Side-chain replacements in a minibinder against a PriB/PriC domain protein

The starting design was an 81-residue minibinder that laid two helices against a largely helical surface of its target, a primosomal replication protein PriB/PriC domain protein from Xanthomonadaceae.

The target sequence, possibly a single domain of that protein: MTTAQEMLTTYQQAEIAVLQGQSFRFGERMLTRADLAEIRKGRQEWQAAVDRESNAGRRARWATADFGGRT

The starting binder: SLNIDLSGIPFSDPRMRSGRELLQDIADLLRRSRLSRRERRQQLSTLRQLIRFFRDNFASDADVRSFIAQARYLRDYIRAQ

In silico complex, binder last:
């Protein structure tokens, strides 16, 4: 499990909690439904980080396998 | 492979749009990452809460019924892993 995956999961938990009318403790802050836009932005940013990590791993494996003929 | 695409479901309510994005994010995470048992259980909990939320608040909308059907499919997909 990576830091990006942990952060994404935390933002997912925060989002569903505030959708249900609950508050969510995020560090020293208590997030509420009024914070939904900020929570969504954080989730989107960490989703992009997870995507970059996955794509980099796939490209690295592909490049290694595909470049057997390169010096 | 997991084939879910919710970008075409037209939700005007911000809470419904948030739910659509959550479901899409979970599907994308499963496509792109290997999840531990703990992480899978957490995603199932989020999915169950999301299904309940949409059922309790928006159930009469035809687009919401489609959303719930896809969310149940994803839940069952994770359980089968």
């Amino acid at each position: 499990m990576t830091t990006a995956q942990e952060m994404l999961t935390t933002y997912q938990q925060a989002e569903i909690a505030v959708l249900q009318g609950q508050s969510f403790r995020f560090g020293e802050r208590m997030l509420t439904r009024a914070d939904l836009a900020e929570i969504r932005k954080g989730r989107q940013e960490w989703q992009a980080a997870v995507d970059r990590e996955s794509n980099a791993g796939r490209r690295a494996r592909w490049a290694t396998a595909d470049f057997g003929g390169r010096t | 492979s997991l084939n879910i695409d919710l970008s075409g479901i037209p939700f005007s309510d911000p809470r419904m749009r948030s739910g659509r994005e959550l479901l899409q994010d979970i599907a994308d995470l499963l496509r792109r990452s290997r999840l531990s048992r703990r992480e899978r259980r957490q995603q199932l909990s989020t999915l169950r809460q999301l299904i309940r939320f949409f059922r309790d608040n928006f159930a009469s909308d035809a687009d919401v019924r489609s959303f719930i059907a896809q969310a149940r499919y994803l839940r069952d997909y994770i359980r089968a892993q």

All structures and changes in binding were predicted by computation, and none was confirmed by measurement.

On the binder's first helix, Ser18 hydrogen-bonded to target Glu15, and Leu22 rested against target Gln12, Glu15 and Arg43. Binder Glu21 formed salt bridges with target Arg40 and Arg43, the latter shared with binder Asp25. From the second helix, Gln49, Leu50 and Phe53 covered a target patch made of Ile16, Leu19 and Gln20. Each mutant was made by replacement in the best binder so far, called the incumbent, and compared with it.

The first mutant carried Gln49→Asn, shortening a side chain that lay against target Ile16 and Gln20. The predicted effect was a looser hold. The mutant could not be placed reliably on the target, but the loss suggested that the amide needed the reach of glutamine.

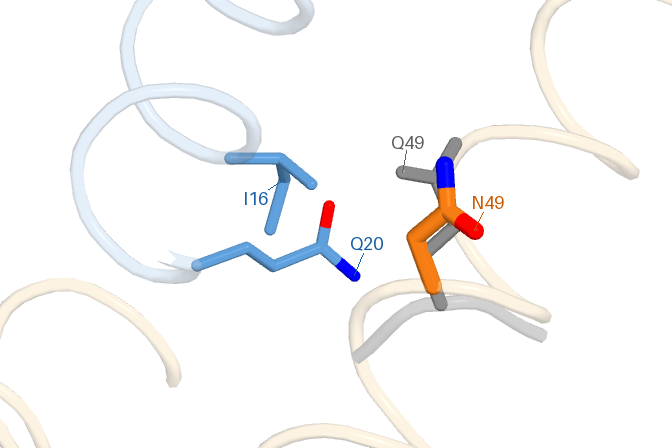
Gln49→Asn beside target Ile16 and Gln20, with the old side chain gray, the new one orange and target residues blue. Here and below, any dashes link polar atoms that lie close in one sampled model; only those that persist from model to model count as bonds in the text.

Glu39→Ala removed a second-helix carboxylate that only grazed target Gln5. Compared with the incumbent, the mutant showed a large gain in predicted affinity, and it took over. Alanine made no lasting contact, but the binder shifted, parting its Asp25 from target Gln47 and its Leu50 from target Ile16. The contacts did not explain the gain; possibly glutamate had been costly to hold near the target without a charged partner.

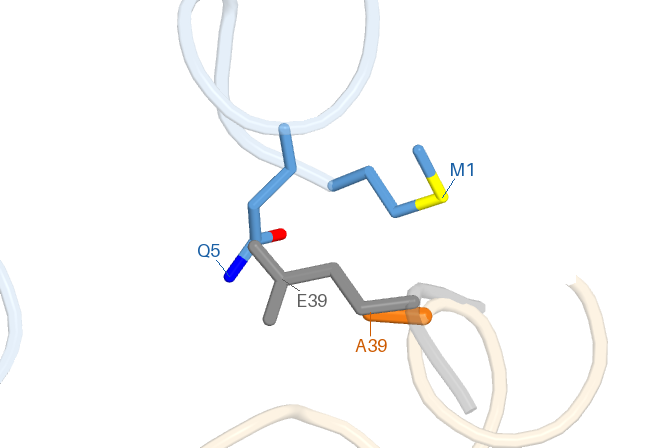
Glu39→Ala near target Met1 and Gln5, with the old binder laid onto the new pose.

On the Ala39 background, Asn57→Gln lengthened a second-helix amide that had no stable contact with the target. The calculation suggested far poorer binding. No dependable pose emerged, and the cost of so conservative a replacement went unexplained.

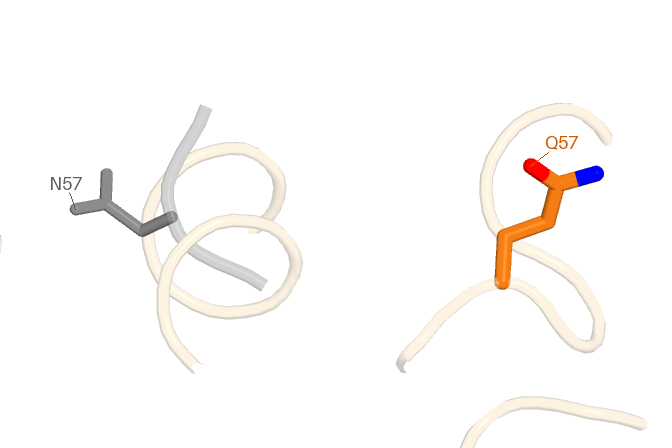
Asn57→Gln, with the mutant laid onto the earlier design's pose.

Glu21→Tyr exchanged a first-helix acid for an aromatic ring; in the incumbent's shifted pose, this glutamate no longer had a steady partner. The mutant was expected to bind less tightly. The binder moved again, and tyrosine merely brushed target Arg40. A negative charge probably suited this arginine-bearing stretch better, even without a persistent salt bridge.

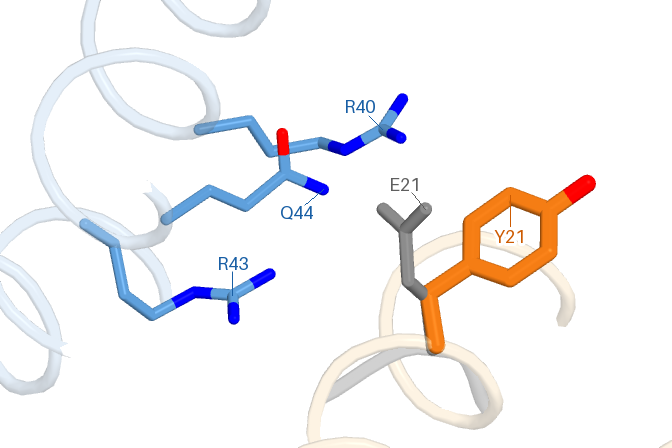
Glu21→Tyr with target Arg40, Arg43 and Gln44.

The replacement Leu50→Tyr enlarged the second-helix residue that had drawn away from target Ile16. The modelled hold became far looser, and the complex had no well-defined arrangement. Leucine may have supported the binder's own helical packing, in a space ill suited to a large ring bearing a hydroxyl.

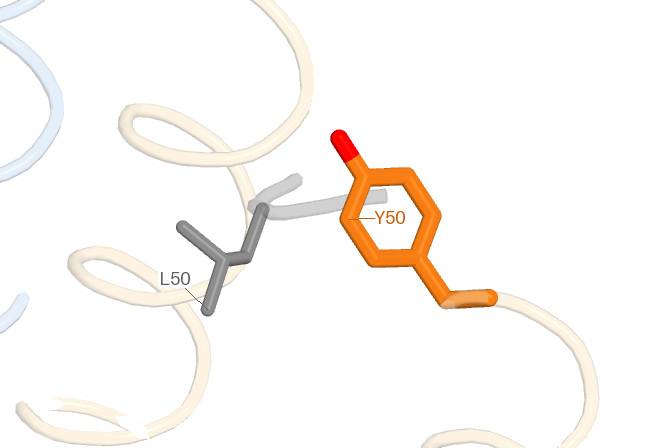
Leu50→Tyr, with the mutant superposed on the earlier design's pose.

Ala39→Tyr put a ring in place of a methyl group that did not consistently touch the target. Against the incumbent, the mutant lost predicted affinity. Tyrosine found no regular partner either, although binder Gln43 gained a hydrogen bond to target Thr3 as the pose changed. The ring's bulk may have favored a less suitable seating.

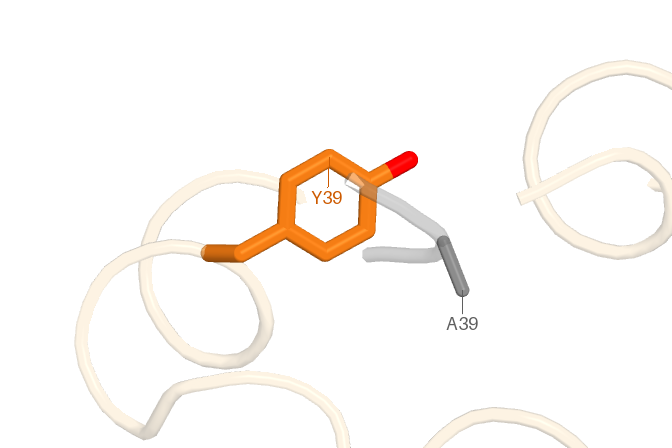
Ala39→Tyr, with the old binder superposed on the new pose.

Phe53→Ile introduced a branched aliphatic side chain on the second helix, where the ring had no steady contact in the incumbent. The prediction pointed to essentially unchanged binding, so phenylalanine stayed. In an altered pose, isoleucine lay against target Ile16, Leu19 and Gln20, while binder Ser18 met target Leu36 and binder Leu50 regained target Ile16. Added contact alone was evidently no guarantee of improvement.

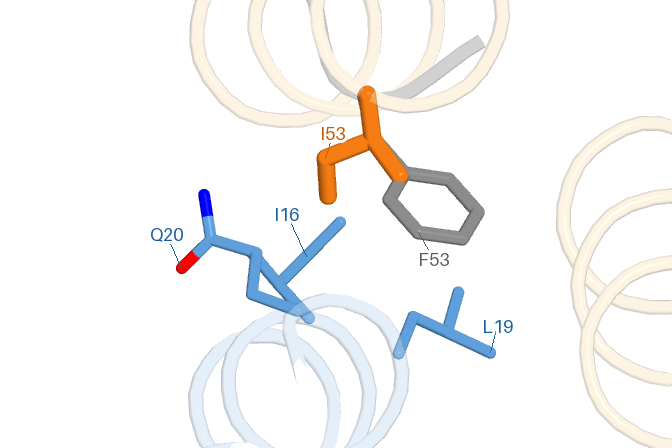
Phe53→Ile with target Ile16, Leu19 and Gln20.

Gln43→Thr shortened a second-helix residue that had hydrogen-bonded to target Gln12 at the start but lacked a fixed partner in the incumbent. It was predicted to leave the binder much less tightly bound. Threonine formed a hydrogen bond to target Thr3 in a shifted complex. That shift, or the modest helix propensity of threonine, may have outweighed the new bond.

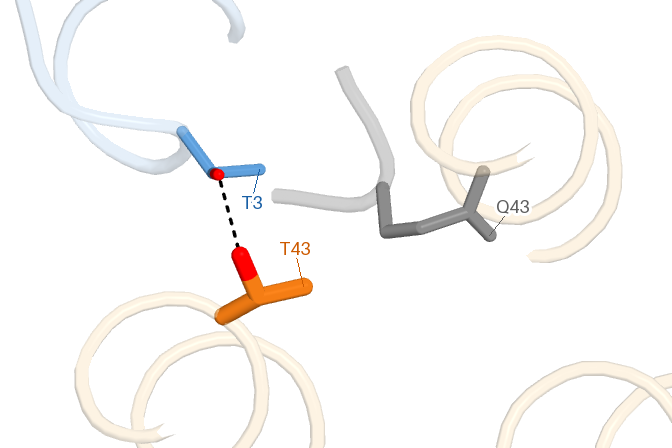
Gln43→Thr near target Thr3, with the old binder laid onto the new pose.

Glu21→Tyr and Asp25→Asn together neutralized two first-helix acids, neither steadily engaged in the incumbent. The computed effect was a far looser hold, with no trustworthy pose. Since Tyr21 alone had cost less, Asn25 probably added to the damage, consistent with a need for negative charge opposite target Arg40 and Arg43.

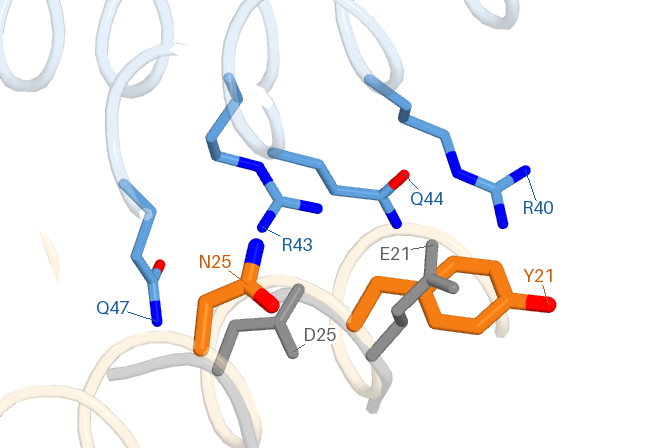
Glu21→Tyr and Asp25→Asn laid onto the earlier design's pose, with target Arg40, Arg43, Gln44 and Gln47.

Arg32→Glu reversed a first-helix charge whose original salt bridge to target Asp51 did not persist in the incumbent. By comparison, the mutant showed a loss of computed affinity. The binder shifted, and glutamate remained without a partner. Longer-range repulsion from target Asp51 was a plausible cause, though no direct contact established it.

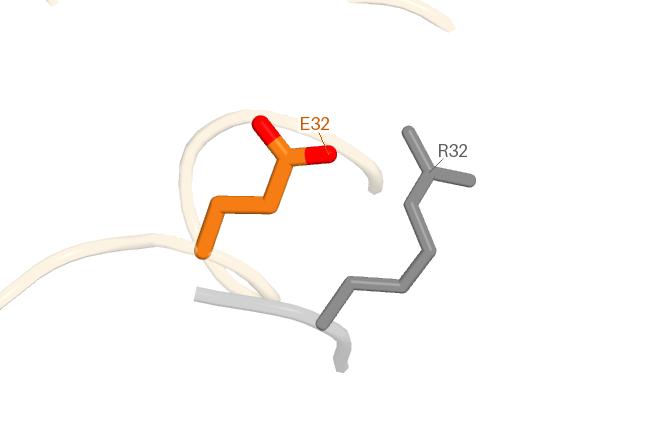
Arg32→Glu, with the old binder laid onto the new pose.

Phe53→Val replaced the disengaged second-helix ring with a small branched side chain. Modelling suggested better binding, and this mutant became the incumbent. Valine settled against target Leu19 and Gln20, and the repositioned binder brought Ser18 against target Leu36 and Ser33 into a hydrogen bond with target Ser54. Isoleucine had reached the same patch without benefit, so the smaller size of valine may have let the helices seat more comfortably.

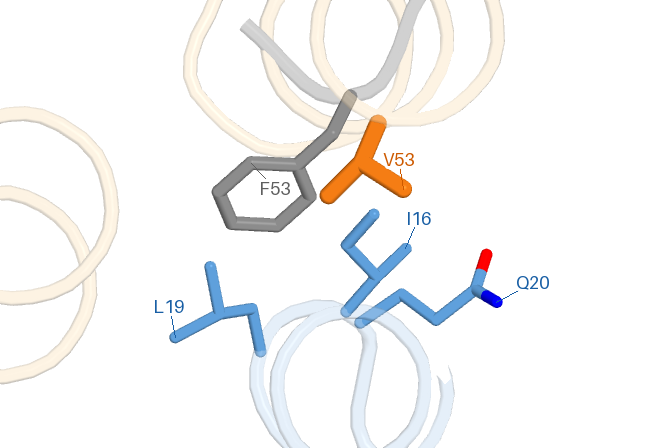
Phe53→Val with target Ile16, Leu19 and Gln20.

With Ala39 and Val53 in place, Leu29→Ser put a small polar group where the first helix leaned on target Val50. The mutant was expected to bind far less tightly. Serine hydrogen-bonded to target Gln47 and Asp51, but the backbone hydrogen bond between binder Asp25 and target Gln47 disappeared. Polar bonds, formed in competition with water, probably could not repay the lost hydrophobic packing.

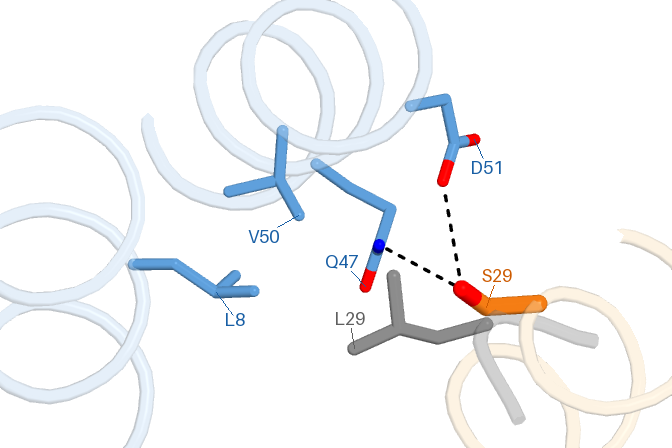
Leu29→Ser with target Leu8, Gln47, Val50 and Asp51.

Leu29→Pro altered the same neighbor of target Val50. The predicted hold was looser. Proline lay against target Asp51 instead, while binder Leu22 and Ala39 gained contact with target Glu15 and Gln5, respectively. Binder Asp25 and Ser33 lost their hydrogen bonds to target Gln47 and Ser54, and binder Val53 left target Leu19. Proline can distort a helix, but serine had fared worse, so the loss of leucine's packing was the likelier common cause.

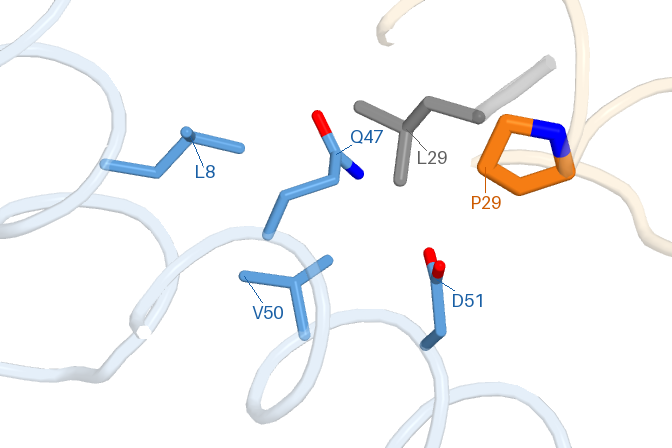
Leu29→Pro with target Leu8, Gln47, Val50 and Asp51.

Ile26→Leu was paired with Gln42→Met. The first-helix isoleucine skimmed target Gln12 and Gln47, and the second-helix glutamine rested on target Met1 and Thr9. Predicted affinity was about equal to that of the incumbent, which was retained. Leucine still skimmed target Gln47 and methionine kept both of glutamine's partners, while binder Leu22 reached target Glu15 and binder Val53 reached target Ile16. Similar sizes may have preserved the fit, although opposing effects could also have cancelled.

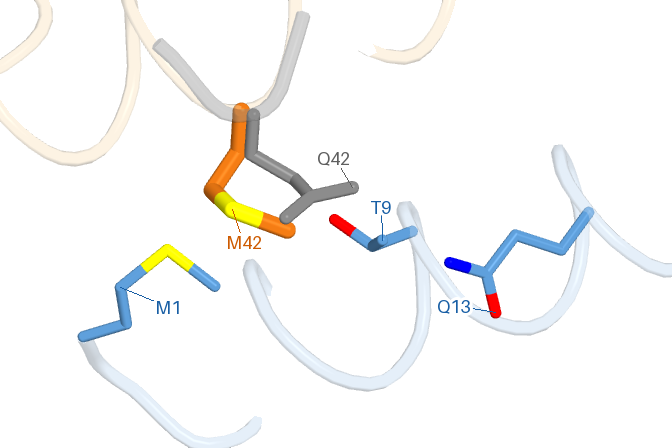
Gln42→Met with target Met1, Thr9 and Gln13.

Leu22→Tyr and Val53→Asn changed a nonpolar contact on each helix: leucine lay among target Gln12, Ile16 and Arg43, and valine against target Leu19 and Gln20. The calculation indicated much poorer binding and yielded no reliable complex. Crowding by tyrosine or the polarity of asparagine beside target Leu19 could have been responsible, but their effects could not be separated.

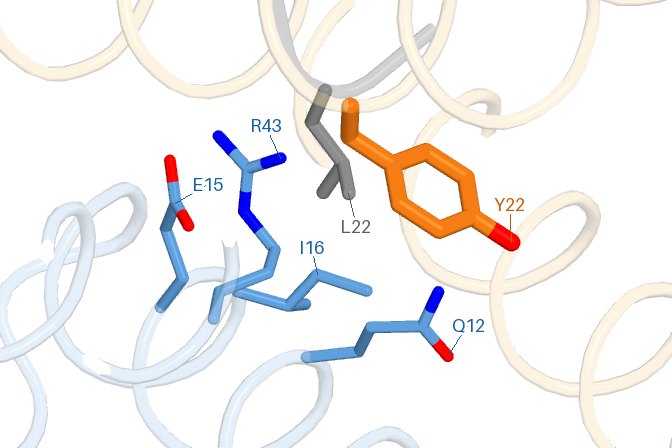
Leu22→Tyr laid onto the earlier design's pose, with target Gln12, Glu15, Ile16 and Arg43.

Ser36→Asp changed a loop residue with no regular target partner, and the accompanying Ala39→Ile enlarged one that now touched target Met1. The pair was predicted to leave the binder more tightly bound, and both were kept. Isoleucine packed against target Gln5, which aspartate lightly touched, while binder Ser33 gave up its bond to target Ser54. A medium-sized aliphatic group may have fitted where glutamate and tyrosine had not, but neither replacement could be credited alone.

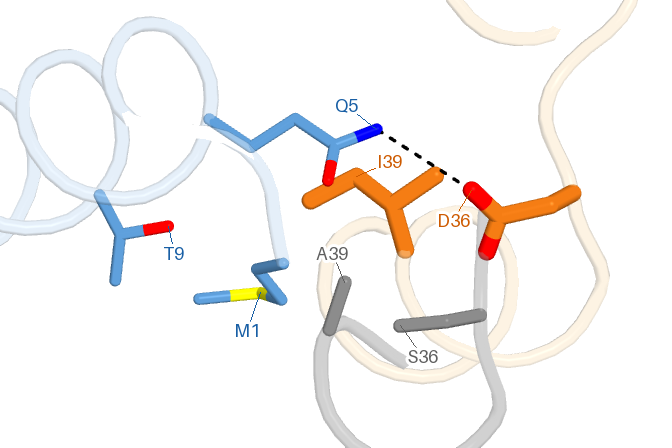
Ser36→Asp and Ala39→Ile with target Met1, Gln5 and Thr9.

In this new incumbent, Thr46→Asn placed an amide where the second helix pressed on target Gln12. The modelled hold was far looser. Asparagine hydrogen-bonded to that glutamine and touched target Ile16, and binder Glu21 gained bonds to target Arg43 and Gln44. However, binder Asp25, Leu29 and Ser33 lost their respective links to target Gln47, Val50 and Asp51. Accommodating the amide apparently disturbed the neighboring helix and its loop.

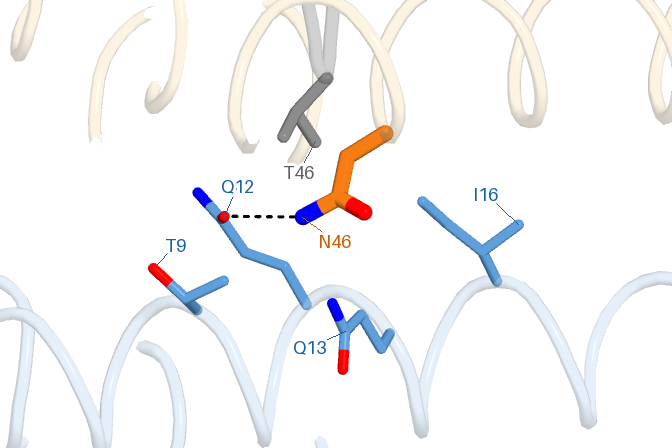
Thr46→Asn with target Thr9, Gln12, Gln13 and Ile16.

The best design overall differed from the start by Ser36→Asp, Glu39→Ile and Phe53→Val. It ranked far above the start in predicted binding, and its interface was modelled with confidence.

Its sequence: SLNIDLSGIPFSDPRMRSGRELLQDIADLLRRSRLDRRIRRQQLSTLRQLIRVFRDNFASDADVRSFIAQARYLRDYIRAQ

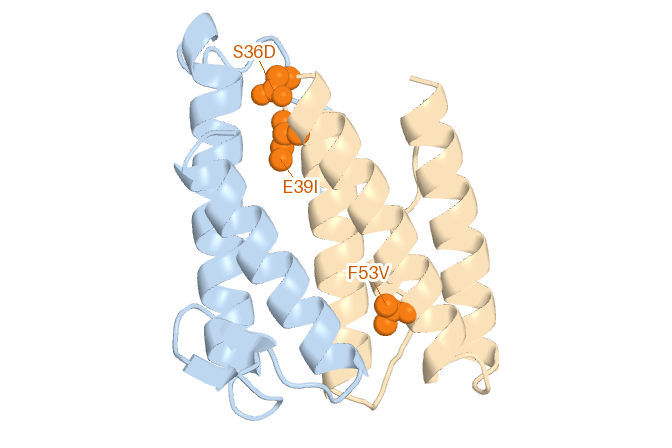
The whole final complex, with the target pale blue, the binder pale orange and side chains that differ from the start as orange spheres.

On the binder's first helix, the predictions favored a combination of acids and leucines. Glu21 and Asp25 paired with target Arg40 and Arg43, respectively; Leu22 lay against target Glu15, Ile16 and Arg43; and Leu29 covered target Gln47 and Val50. Small hydroxyl groups flanked this row, with binder Ser18 bonding to target Glu15 and the loop's Ser33 to target Asp51.

On the second helix, they favored aliphatic residues at either end of the contact: Ile39, accompanied by loop Asp36, at target Gln5, and the compact Val53 at target Gln20. Between them, binder Gln42, Gln43 and Gln49 hydrogen-bonded to target Thr9, Gln12 and Gln13, respectively, and binder Thr46 packed against target Gln12, although methionine appeared tolerable at position 42. The predictions argued against tyrosine at binder positions 21, 39 and 50, neutralizing the acid pair, reversing the charge of Arg32, shortening Gln43 or Gln49, and lengthening Asn57. They also strongly favored keeping the packing of binder Leu29 and Thr46 over exchanging those residues for ones that formed new hydrogen bonds.